# Mutating a nanobody against a Peregrinibacteria N-acetyltransferase domain protein

The starting design was a 126-residue nanobody (VHH), modelled against an N-acetyltransferase domain-containing protein from Candidatus Peregrinibacteria. It sat on a site made mostly of loops.

Target sequence: MMEEHVHCRKAVPGDEHAVSALAKRLEIHEGDDPSLAMHRGFLFYAKPEEVYRQRFSISQYCFIAEQEGEIVGALVAHDRGELEELGASLKYPRALVEYLFSLQYPHWIYIDELAVHPGHQHHGIGQHLYDFAFGNVPGSVLLAGISHDPIPNEASLHFFTKNGHTLLTELQEGEWLCGIYGRTIT

Starting nanobody: QVQLQESGGGLVMTGGSLRLSCAVSGRSLFNMKVAWFRQAPGKEREFVSGMIVISGKTYSADSVKDRFTISRDKTKNTVYLQMNSLKPEDTAVYYCAAVPFPFGGDPLSPSSYDYWGQGTQVTVSS

Structure prediction before any mutation:
Amino acid sequence: MMEEHVHCRKAVPGDEHAVSALAKRLEIHEGDDPSLAMHRGFLFYAKPEEVYRQRFSISQYCFIAEQEGEIVGALVAHDRGELEELGASLKYPRALVEYLFSLQYPHWIYIDELAVHPGHQHHGIGQHLYDFAFGNVPGSVLLAGISHDPIPNEASLHFFTKNGHTLLTELQEGEWLCGIYGRTIT
Amino acid sequence: QVQLQESGGGLVMTGGSLRLSCAVSGRSLFNMKVAWFRQAPGKEREFVSGMIVISGKTYSADSVKDRFTISRDKTKNTVYLQMNSLKPEDTAVYYCAAVPFPFGGDPLSPSSYDYWGQGTQVTVSS
Repeated sequence: MMEEHVHCRKAVPGDEHAVSALAKRLEIHEGDDPSLAMHRGFLFYAKPEEVYRQRFSISQYCFIAEQEGEIVGALVAHDRGELEELGASLKYPRALVEYLFSLQYPHWIYIDELAVHPGHQHHGIGQHLYDFAFGNVPGSVLLAGISHDPIPNEASLHFFTKNGHTLLTELQEGEWLCGIYGRTIT
Repeated sequence: QVQLQESGGGLVMTGGSLRLSCAVSGRSLFNMKVAWFRQAPGKEREFVSGMIVISGKTYSADSVKDRFTISRDKTKNTVYLQMNSLKPEDTAVYYCAAVPFPFGGDPLSPSSYDYWGQGTQVTVSS
């Protein structure tokens, strides 16, 4: 009897096509029921392939989940030094950049994206990725930006609060209201 | 990958109307912030009107808010600028610009937008 296994590994250049395709499945679309999008989870915008390739080439905190040779999940995260190296190519909203670089924690990791294939969302893949990525980063503060407005991301909120993140602040960037949810790893 | 193509410019008399189009390819408009800018000879590029498509919110410069309306056509993935009661001071090259939501920052700044069309000339004669 074959058992289903989720294998997590470091994302590397070459994974960007599959990860970009995965992210596009999670983009919110016109006509989506906002209530369903909020509960299923979503991205406002999937990154282009070349952006993922760049992130994978410089980051020690980008990971993918595989099941039977298919990429079914991805986590993209960066510490301060990695965000500094990305520089102008980062393209984060200004308020987010200003907040992150004002932080005085000895070490923090910003979780940019956690994406799970829609057909696999109830099988713990997001949790496996999170645990794999952050199971051994003692002393780090993990930060996630979760949309509160114009569309609340309730799925992300439930996931990160279940994992011990609590609201630190809200950031406003035009019409976007983003909650920053933090967790200190001991 | 995202490309913008303006059309609809031309010569029009004072008091007339014109509708500019910005066809967007490569990505759905829904996930974009889109704006019209204009640049008269010897002047800096200035904001005219913009839309945050996901929320439906629109913005217009005070000088045009009673005369210009930004809108879109979902099926054609196209943004429009309806310009009414045109004046000679509206003469400029009009540019369409876009950036993915929620990026960009200040919607009035040209530096907030990643993608630009080639521009279309609007000339308003007396």

Numbering runs sequentially along each chain, with no antibody scheme applied. Every structure here was computed, and every statement about binding came from a prediction about the interface, with nothing measured.

The binder's CDR1 lay along the target's E27 to E30 loop and reached F44 and Y45, while framework residues R72 and K74 met target E30. In CDR2, I52, K57 and Y59 gathered around target E175, and I54 rested on target F44 and I151. CDR3 laid P100, F101, P102 and F103 across the target's F44, Y45, P150, W176 and K91 to P93, and its D114 formed a salt bridge with target K91.

Each candidate carried one mutation and was compared with the incumbent, meaning the best design up to that point.

## 1. G105A

Once G105A was introduced, the binder was predicted to be neither tighter nor weaker. G105 in CDR3 had only grazed target E173, and alanine just brushed E173 and R94. Nearby, binder P102 lost its contact with target F44. There seemed to be room for a methyl group but little for it to grip, so the starting design stayed the incumbent.

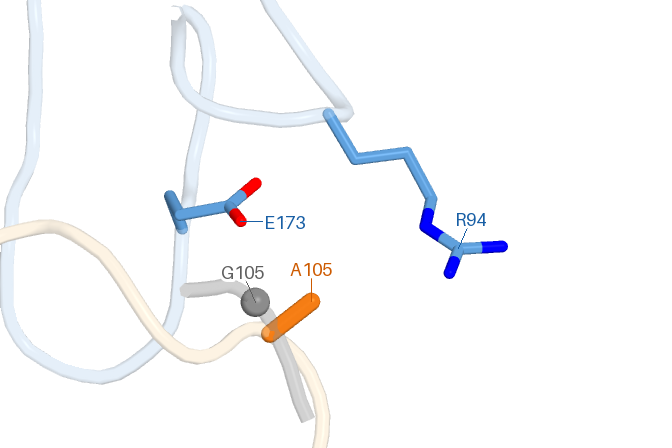
G105A beside target R94 and E173, with the old side chain in gray, the new one in orange and target residues in blue. Dashes in these pictures mark polar contacts in a single prediction; the text counts only contacts that most of the models share.

## 2. F101I

With F101I made, predicted binding was far poorer. The CDR3 phenylalanine had nestled against target F44, P150 and W176, whereas the isoleucine candidate could not be placed on the target with confidence. That left no new contacts to interpret. Isoleucine is hydrophobic too, but it is shorter and branched, so this patch probably needed the reach and flat face of a ring. F101 was kept.

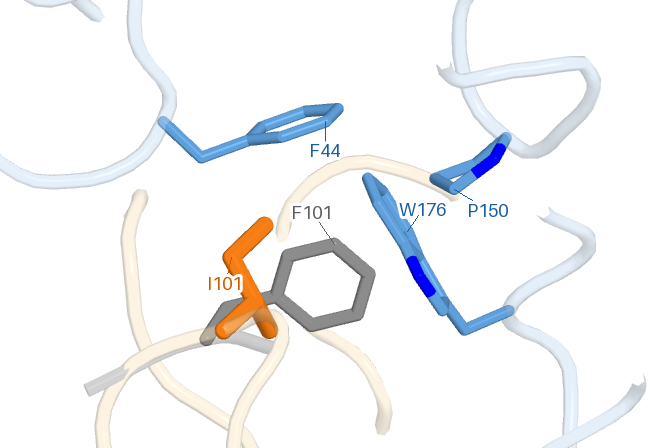
F101I with target F44, P150 and W176.

## 3. Y115L

Relative to the incumbent, Y115L made the modelled interaction neither stronger nor weaker. Y115 in CDR3 had only skimmed target Y45, and leucine made no consistent contact with the target. The hydrogen bond from binder Y59 to target E175 also disappeared, at no evident cost. Position 115 looked peripheral, and the mutation was not carried forward.

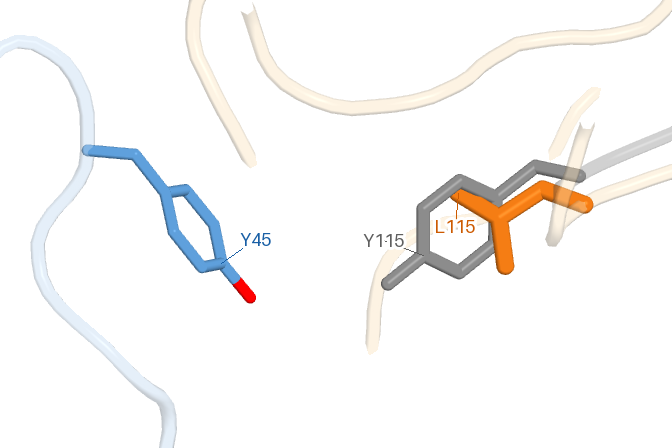
Y115L with target Y45.

## 4. N31G

With N31G engineered in, the target was expected to find the binder a looser partner. N31 in CDR1 had hydrogen-bonded to the backbone of target I28 and F44, bridging two separate loops. Glycine has no side chain to do that and kept only a faint contact with F44. Losing the bridge was a plausible cause of the drop, and N31 stayed.

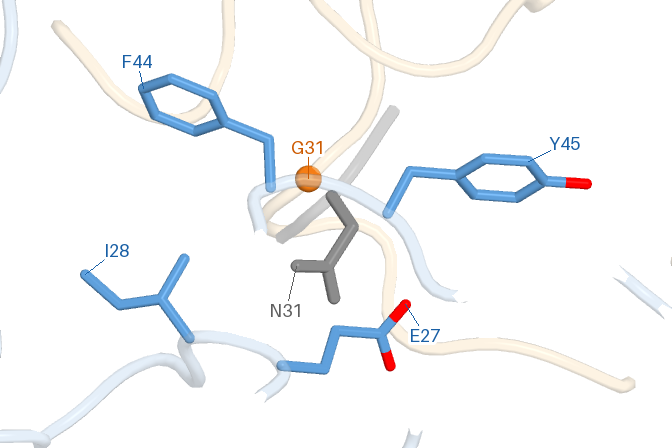
N31G among target E27, I28, F44 and Y45.

## 5. F101Y

Once F101Y was introduced, the predicted interaction weakened. Tyrosine still lay against target F44 but lost P150 and W176. In CDR2, I54 let go of target I151, and K57 and Y59 lost their salt bridge and hydrogen bond to target E175. New hydrogen bonds, from binder S55 to E175 and from binder R27 to the target's A46 backbone, did not make up for this.

The added hydroxyl may have been too long or too polar for the patch. Since isoleucine had also fared poorly, the site appeared to prefer a plain aromatic ring, and the incumbent stood.

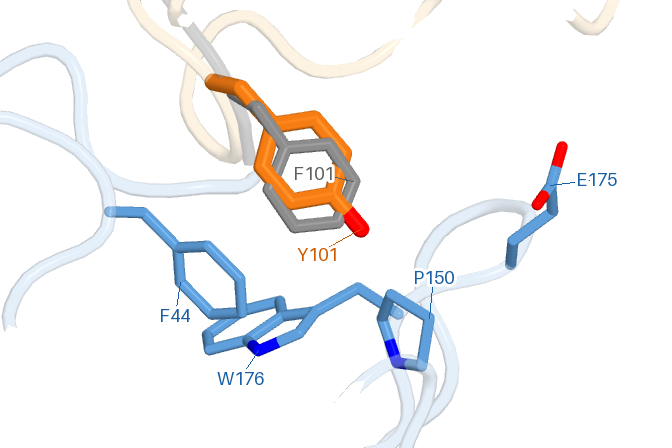
F101Y with target F44, P150, E175 and W176.

## 6. F30I

Edited by F30I, the binder was predicted to hold the target about as strongly. Isoleucine covered the same stretch as the CDR1 phenylalanine, target I28, H29 and E30, although neighbouring N31 lost its hydrogen bond to the target's F44 backbone. The swap that had been so costly at 101 was tolerated here, suggesting that general hydrophobic bulk was enough along this loop. It was not adopted.

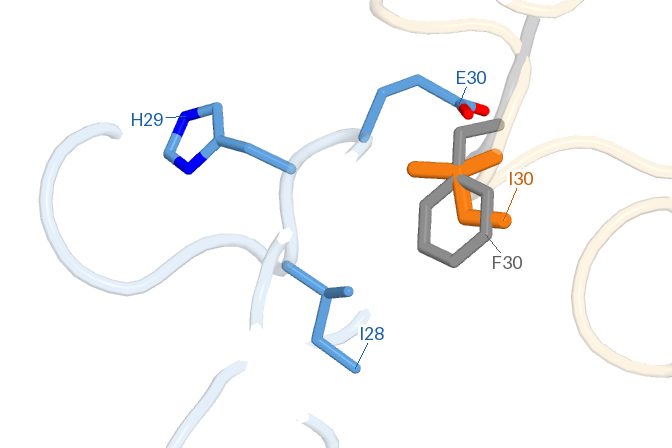
F30I along target I28, H29 and E30.

## 7. F103V

F103V left the binder neither tighter nor weaker in the prediction. F103 in CDR3 had spread across target K91, Y92 and P93, while valine reached only K91. Elsewhere, binder R27 gained a hydrogen bond to the target's A46 backbone, and binder Y59 lost its bond to target E175. The ring apparently contributed less than its footprint suggested. The starting design remained the incumbent.

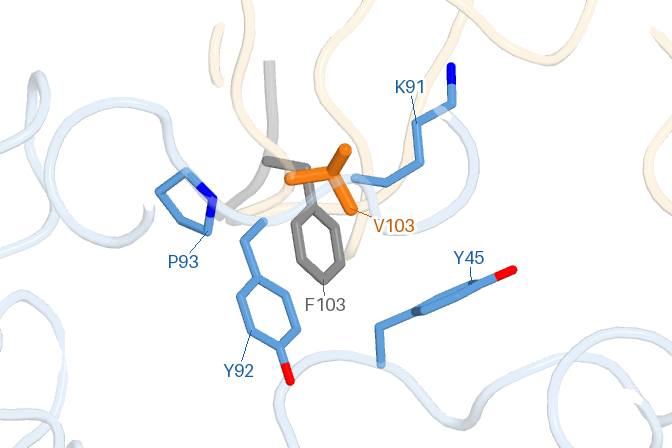
F103V with target Y45, K91, Y92 and P93.

## 8. F103Q

With F103Q made, binding was expected to be better. Glutamine stayed against target K91 and gave up Y92 and P93. Binder N31 picked up a contact with target E27, while the bond from binder Y59 to target E175 was lost.

Valine had kept the same K91 contact without any benefit, so the contacts alone did not explain the gain. A flexible, polar side chain may simply have suited the surroundings of a lysine better than a hydrophobic one. This candidate became the incumbent.

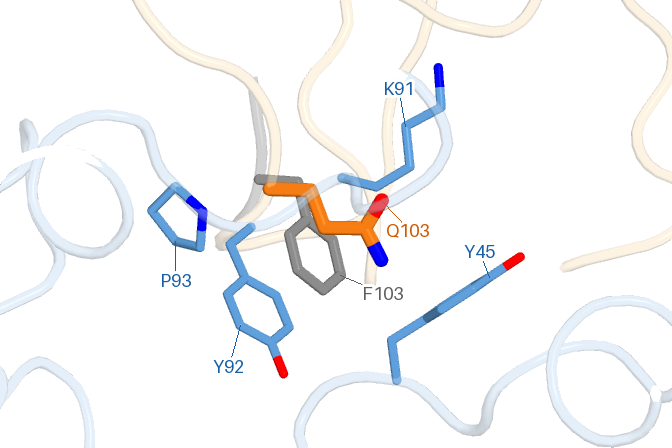
F103Q with target Y45, K91, Y92 and P93.

## 9. S55T

Relative to the new incumbent, S55T made the computed interaction stronger. S55 in CDR2 had hardly reached target E175, but threonine settled against both E175 and P150. Binder F101 also came into contact with E175. Threonine keeps serine's hydroxyl and adds a methyl group, which likely filled a small gap next to the proline ring. The incumbent now carried F103Q and S55T.

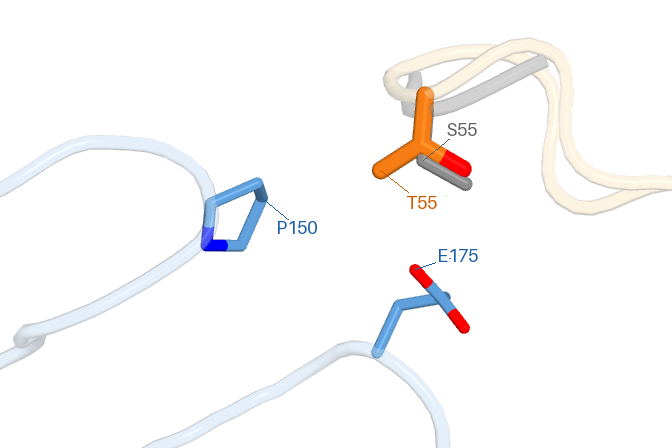
S55T with target P150 and E175.

## 10. N31A

With N31A built in, the target was predicted to find a looser partner. Asparagine had been resting against target E27 as well as bonding to the I28 and F44 backbone, and alanine managed only a slight touch on F44. Binder I54 gained contact with target P150, but a main-chain hydrogen bond that the incumbent made between binder G104 and target R94 was lost. As with glycine, the missing amide was the likely problem, and N31 was retained.

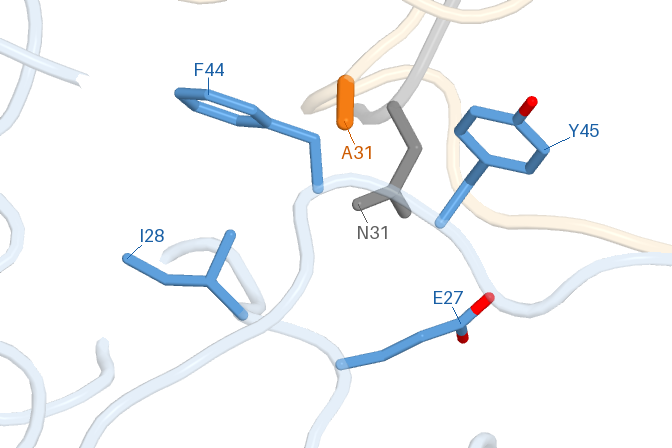
N31A among target E27, I28, F44 and Y45.

## 11. P102F

Once P102F was introduced, the modelled interaction weakened sharply. The CDR3 proline had fitted against target F44, P93 and W176. Phenylalanine kept F44 and W176 but traded P93 for Y45. The changes spread through the binder: N31 shifted its packing from target E27 to F44, I54 gained P150, F101 lost E175, and G104 lost its main-chain bond to R94.

Proline restricts the backbone as well as offering a small hydrophobic surface. A bulky replacement that lacked this restraint may have disturbed the shape of the loop. The incumbent was unchanged.

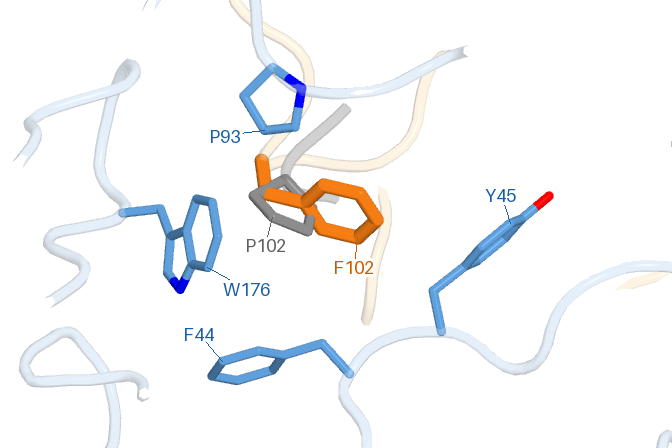
P102F with target F44, Y45, P93 and W176.

## 12. N31R

Edited by N31R, the binder was expected to hold the target much less strongly. Arginine preserved asparagine's hydrogen bonds to the target's I28 and F44 backbone and its contact with E27. It added a salt bridge to E27, a hydrogen bond to H29, and packing against F44 and Y45. The only loss was the bond between binder G104 and target R94.

These contacts did not account for so large a drop. One possibility is that fitting a long, charged side chain between the target's loops cost more in crowding and lost hydration than the new interactions repaid. N31 stayed.

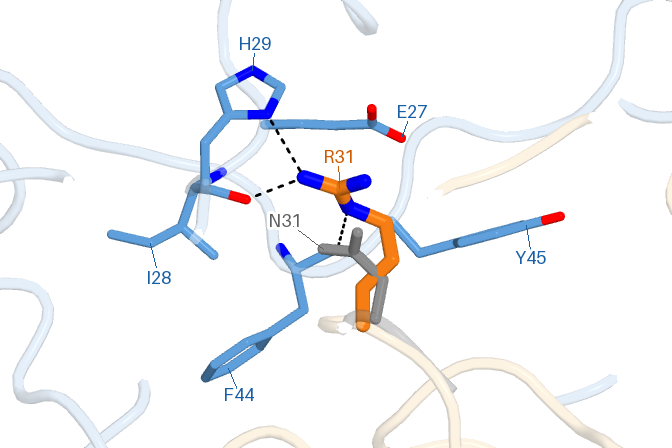
N31R among target E27, I28, H29, F44 and Y45.

## 13. Q103W

Once Q103W was introduced, the binder became weaker by prediction. Glutamine had leaned on target K91 alone, and tryptophan reached Y45 as well, so lost contact was not the explanation. Glutamine had now outperformed phenylalanine and tryptophan, and valine had only matched phenylalanine. That pattern suggested polarity mattered more here than hydrophobic area. Q103 was kept.

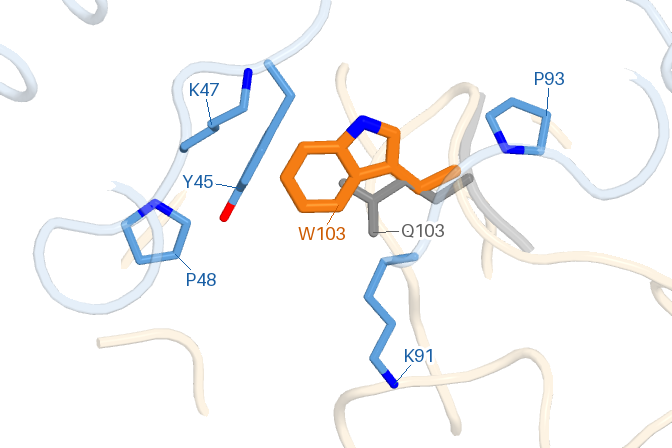
Q103W with target Y45, K47, P48, K91 and P93.

## 14. P100F

With P100F made, predicted binding was comparable. P100 in CDR3 had rested on target Y45, and phenylalanine kept that contact while extending to P48. Binder Q103 gained packing and a hydrogen bond with Y45, but binder R27 lost its contact there and G104 lost its bond to target R94. The gains and losses may have cancelled. Unlike the proline at 102, this one could give way to an aromatic ring, though the mutation was not carried forward.

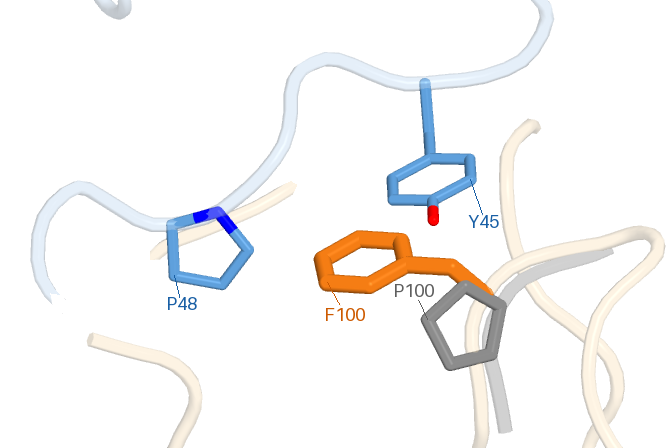
P100F with target Y45 and P48.

## 15. I52T

Relative to the incumbent, I52T made the predicted interaction stronger. I52 in CDR2 had pressed a purely hydrocarbon side chain against target E175, whereas threonine hydrogen-bonded to it. Binder Y59 also moved into closer contact with E175, while F101 lost touch with it.

Threonine is branched like isoleucine but can donate a hydrogen bond, so it probably gave the glutamate a more suitable neighbour in much the same space. I52T joined S55T and F103Q in the incumbent.

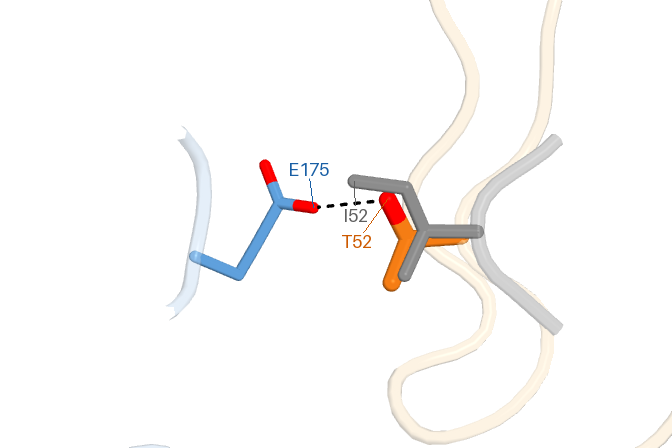
I52T with target E175.

## 16. N31Y

With N31Y engineered in, the target was expected to find the binder a looser partner. Tyrosine kept asparagine's contact with target E27 and its bond to the I28 backbone. It added hydrogen bonds to E27 and H29 and packing against Y45, but lost the bond to the F44 backbone. Around target E175, binder K57 regained a salt bridge and F101 regained contact, while Y59 lost its packing.

The missing F44 bond could not be the whole story, because F30I had shed it harmlessly and arginine had kept it. With both smaller and larger replacements doing worse, the site seemed to favor a compact polar side chain. N31 remained.

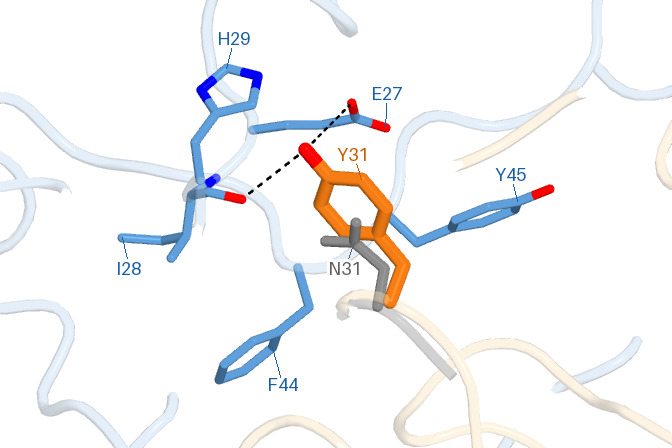
N31Y among target E27, I28, H29, F44 and Y45.

## 17. Y59P

Once Y59P was introduced, the computed interaction weakened. In the incumbent, Y59 of CDR2 both lay against target E175 and hydrogen-bonded to it. Proline made no lasting contact with the target, and a new contact between binder I54 and target P150 did not compensate. Earlier candidates had lost this hydrogen bond without harm, so the lost packing or proline's effect on the backbone may have mattered more. The mutation was dropped.

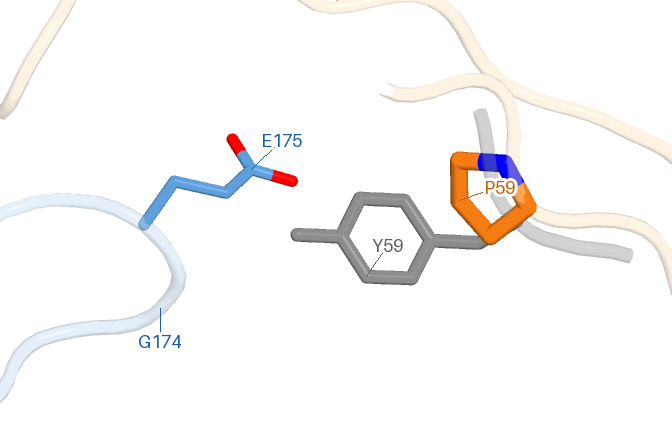
Y59P with target G174 and E175.

## The best design and what this target wants

The best design was candidate 15, carrying I52T, S55T and F103Q. It was predicted to bind far better than the starting nanobody, and its interface was modelled with confidence.

Final nanobody: QVQLQESGGGLVMTGGSLRLSCAVSGRSLFNMKVAWFRQAPGKEREFVSGMTVITGKTYSADSVKDRFTISRDKTKNTVYLQMNSLKPEDTAVYYCAAVPFPQGGDPLSPSSYDYWGQGTQVTVSS

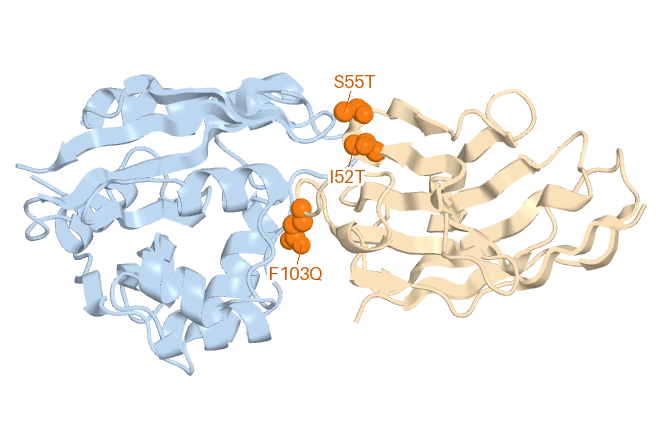
The whole final complex, with the target in pale blue, the binder in pale orange and the side chains that differ from the start as orange spheres.

The predictions favored a closely fitted hydrophobic core. Binder F101 supplied a plain aromatic ring against target F44, P150 and W176, and P102 a compact, rigid one against F44, P93 and W176. Beside that core, the target's I28 and F44 backbone was best served by asparagine at binder position 31.

Around target E175, the predictions favored hydroxyl-bearing side chains: T52 for a hydrogen bond, T55 for a snug fit that included P150, and Y59 for both packing and bonding. Next to target K91, glutamine did best at binder position 103. Salt bridges from binder R27, R72 and D114 to target E27, E30 and K91 were present in both the starting and final designs, but those residues were never mutated, so their value was untested. Binder positions 30, 100, 105 and 115 each tolerated the one substitution tried.

The changes to avoid, according to the predictions, were isoleucine or tyrosine at 101, a bulky ring at 102 or 103, proline at 59, and either shrinking or enlarging N31. Extra contacts alone were a poor guide, and the predicted gains came from modest side chains whose size and polarity suited the target residue beside them.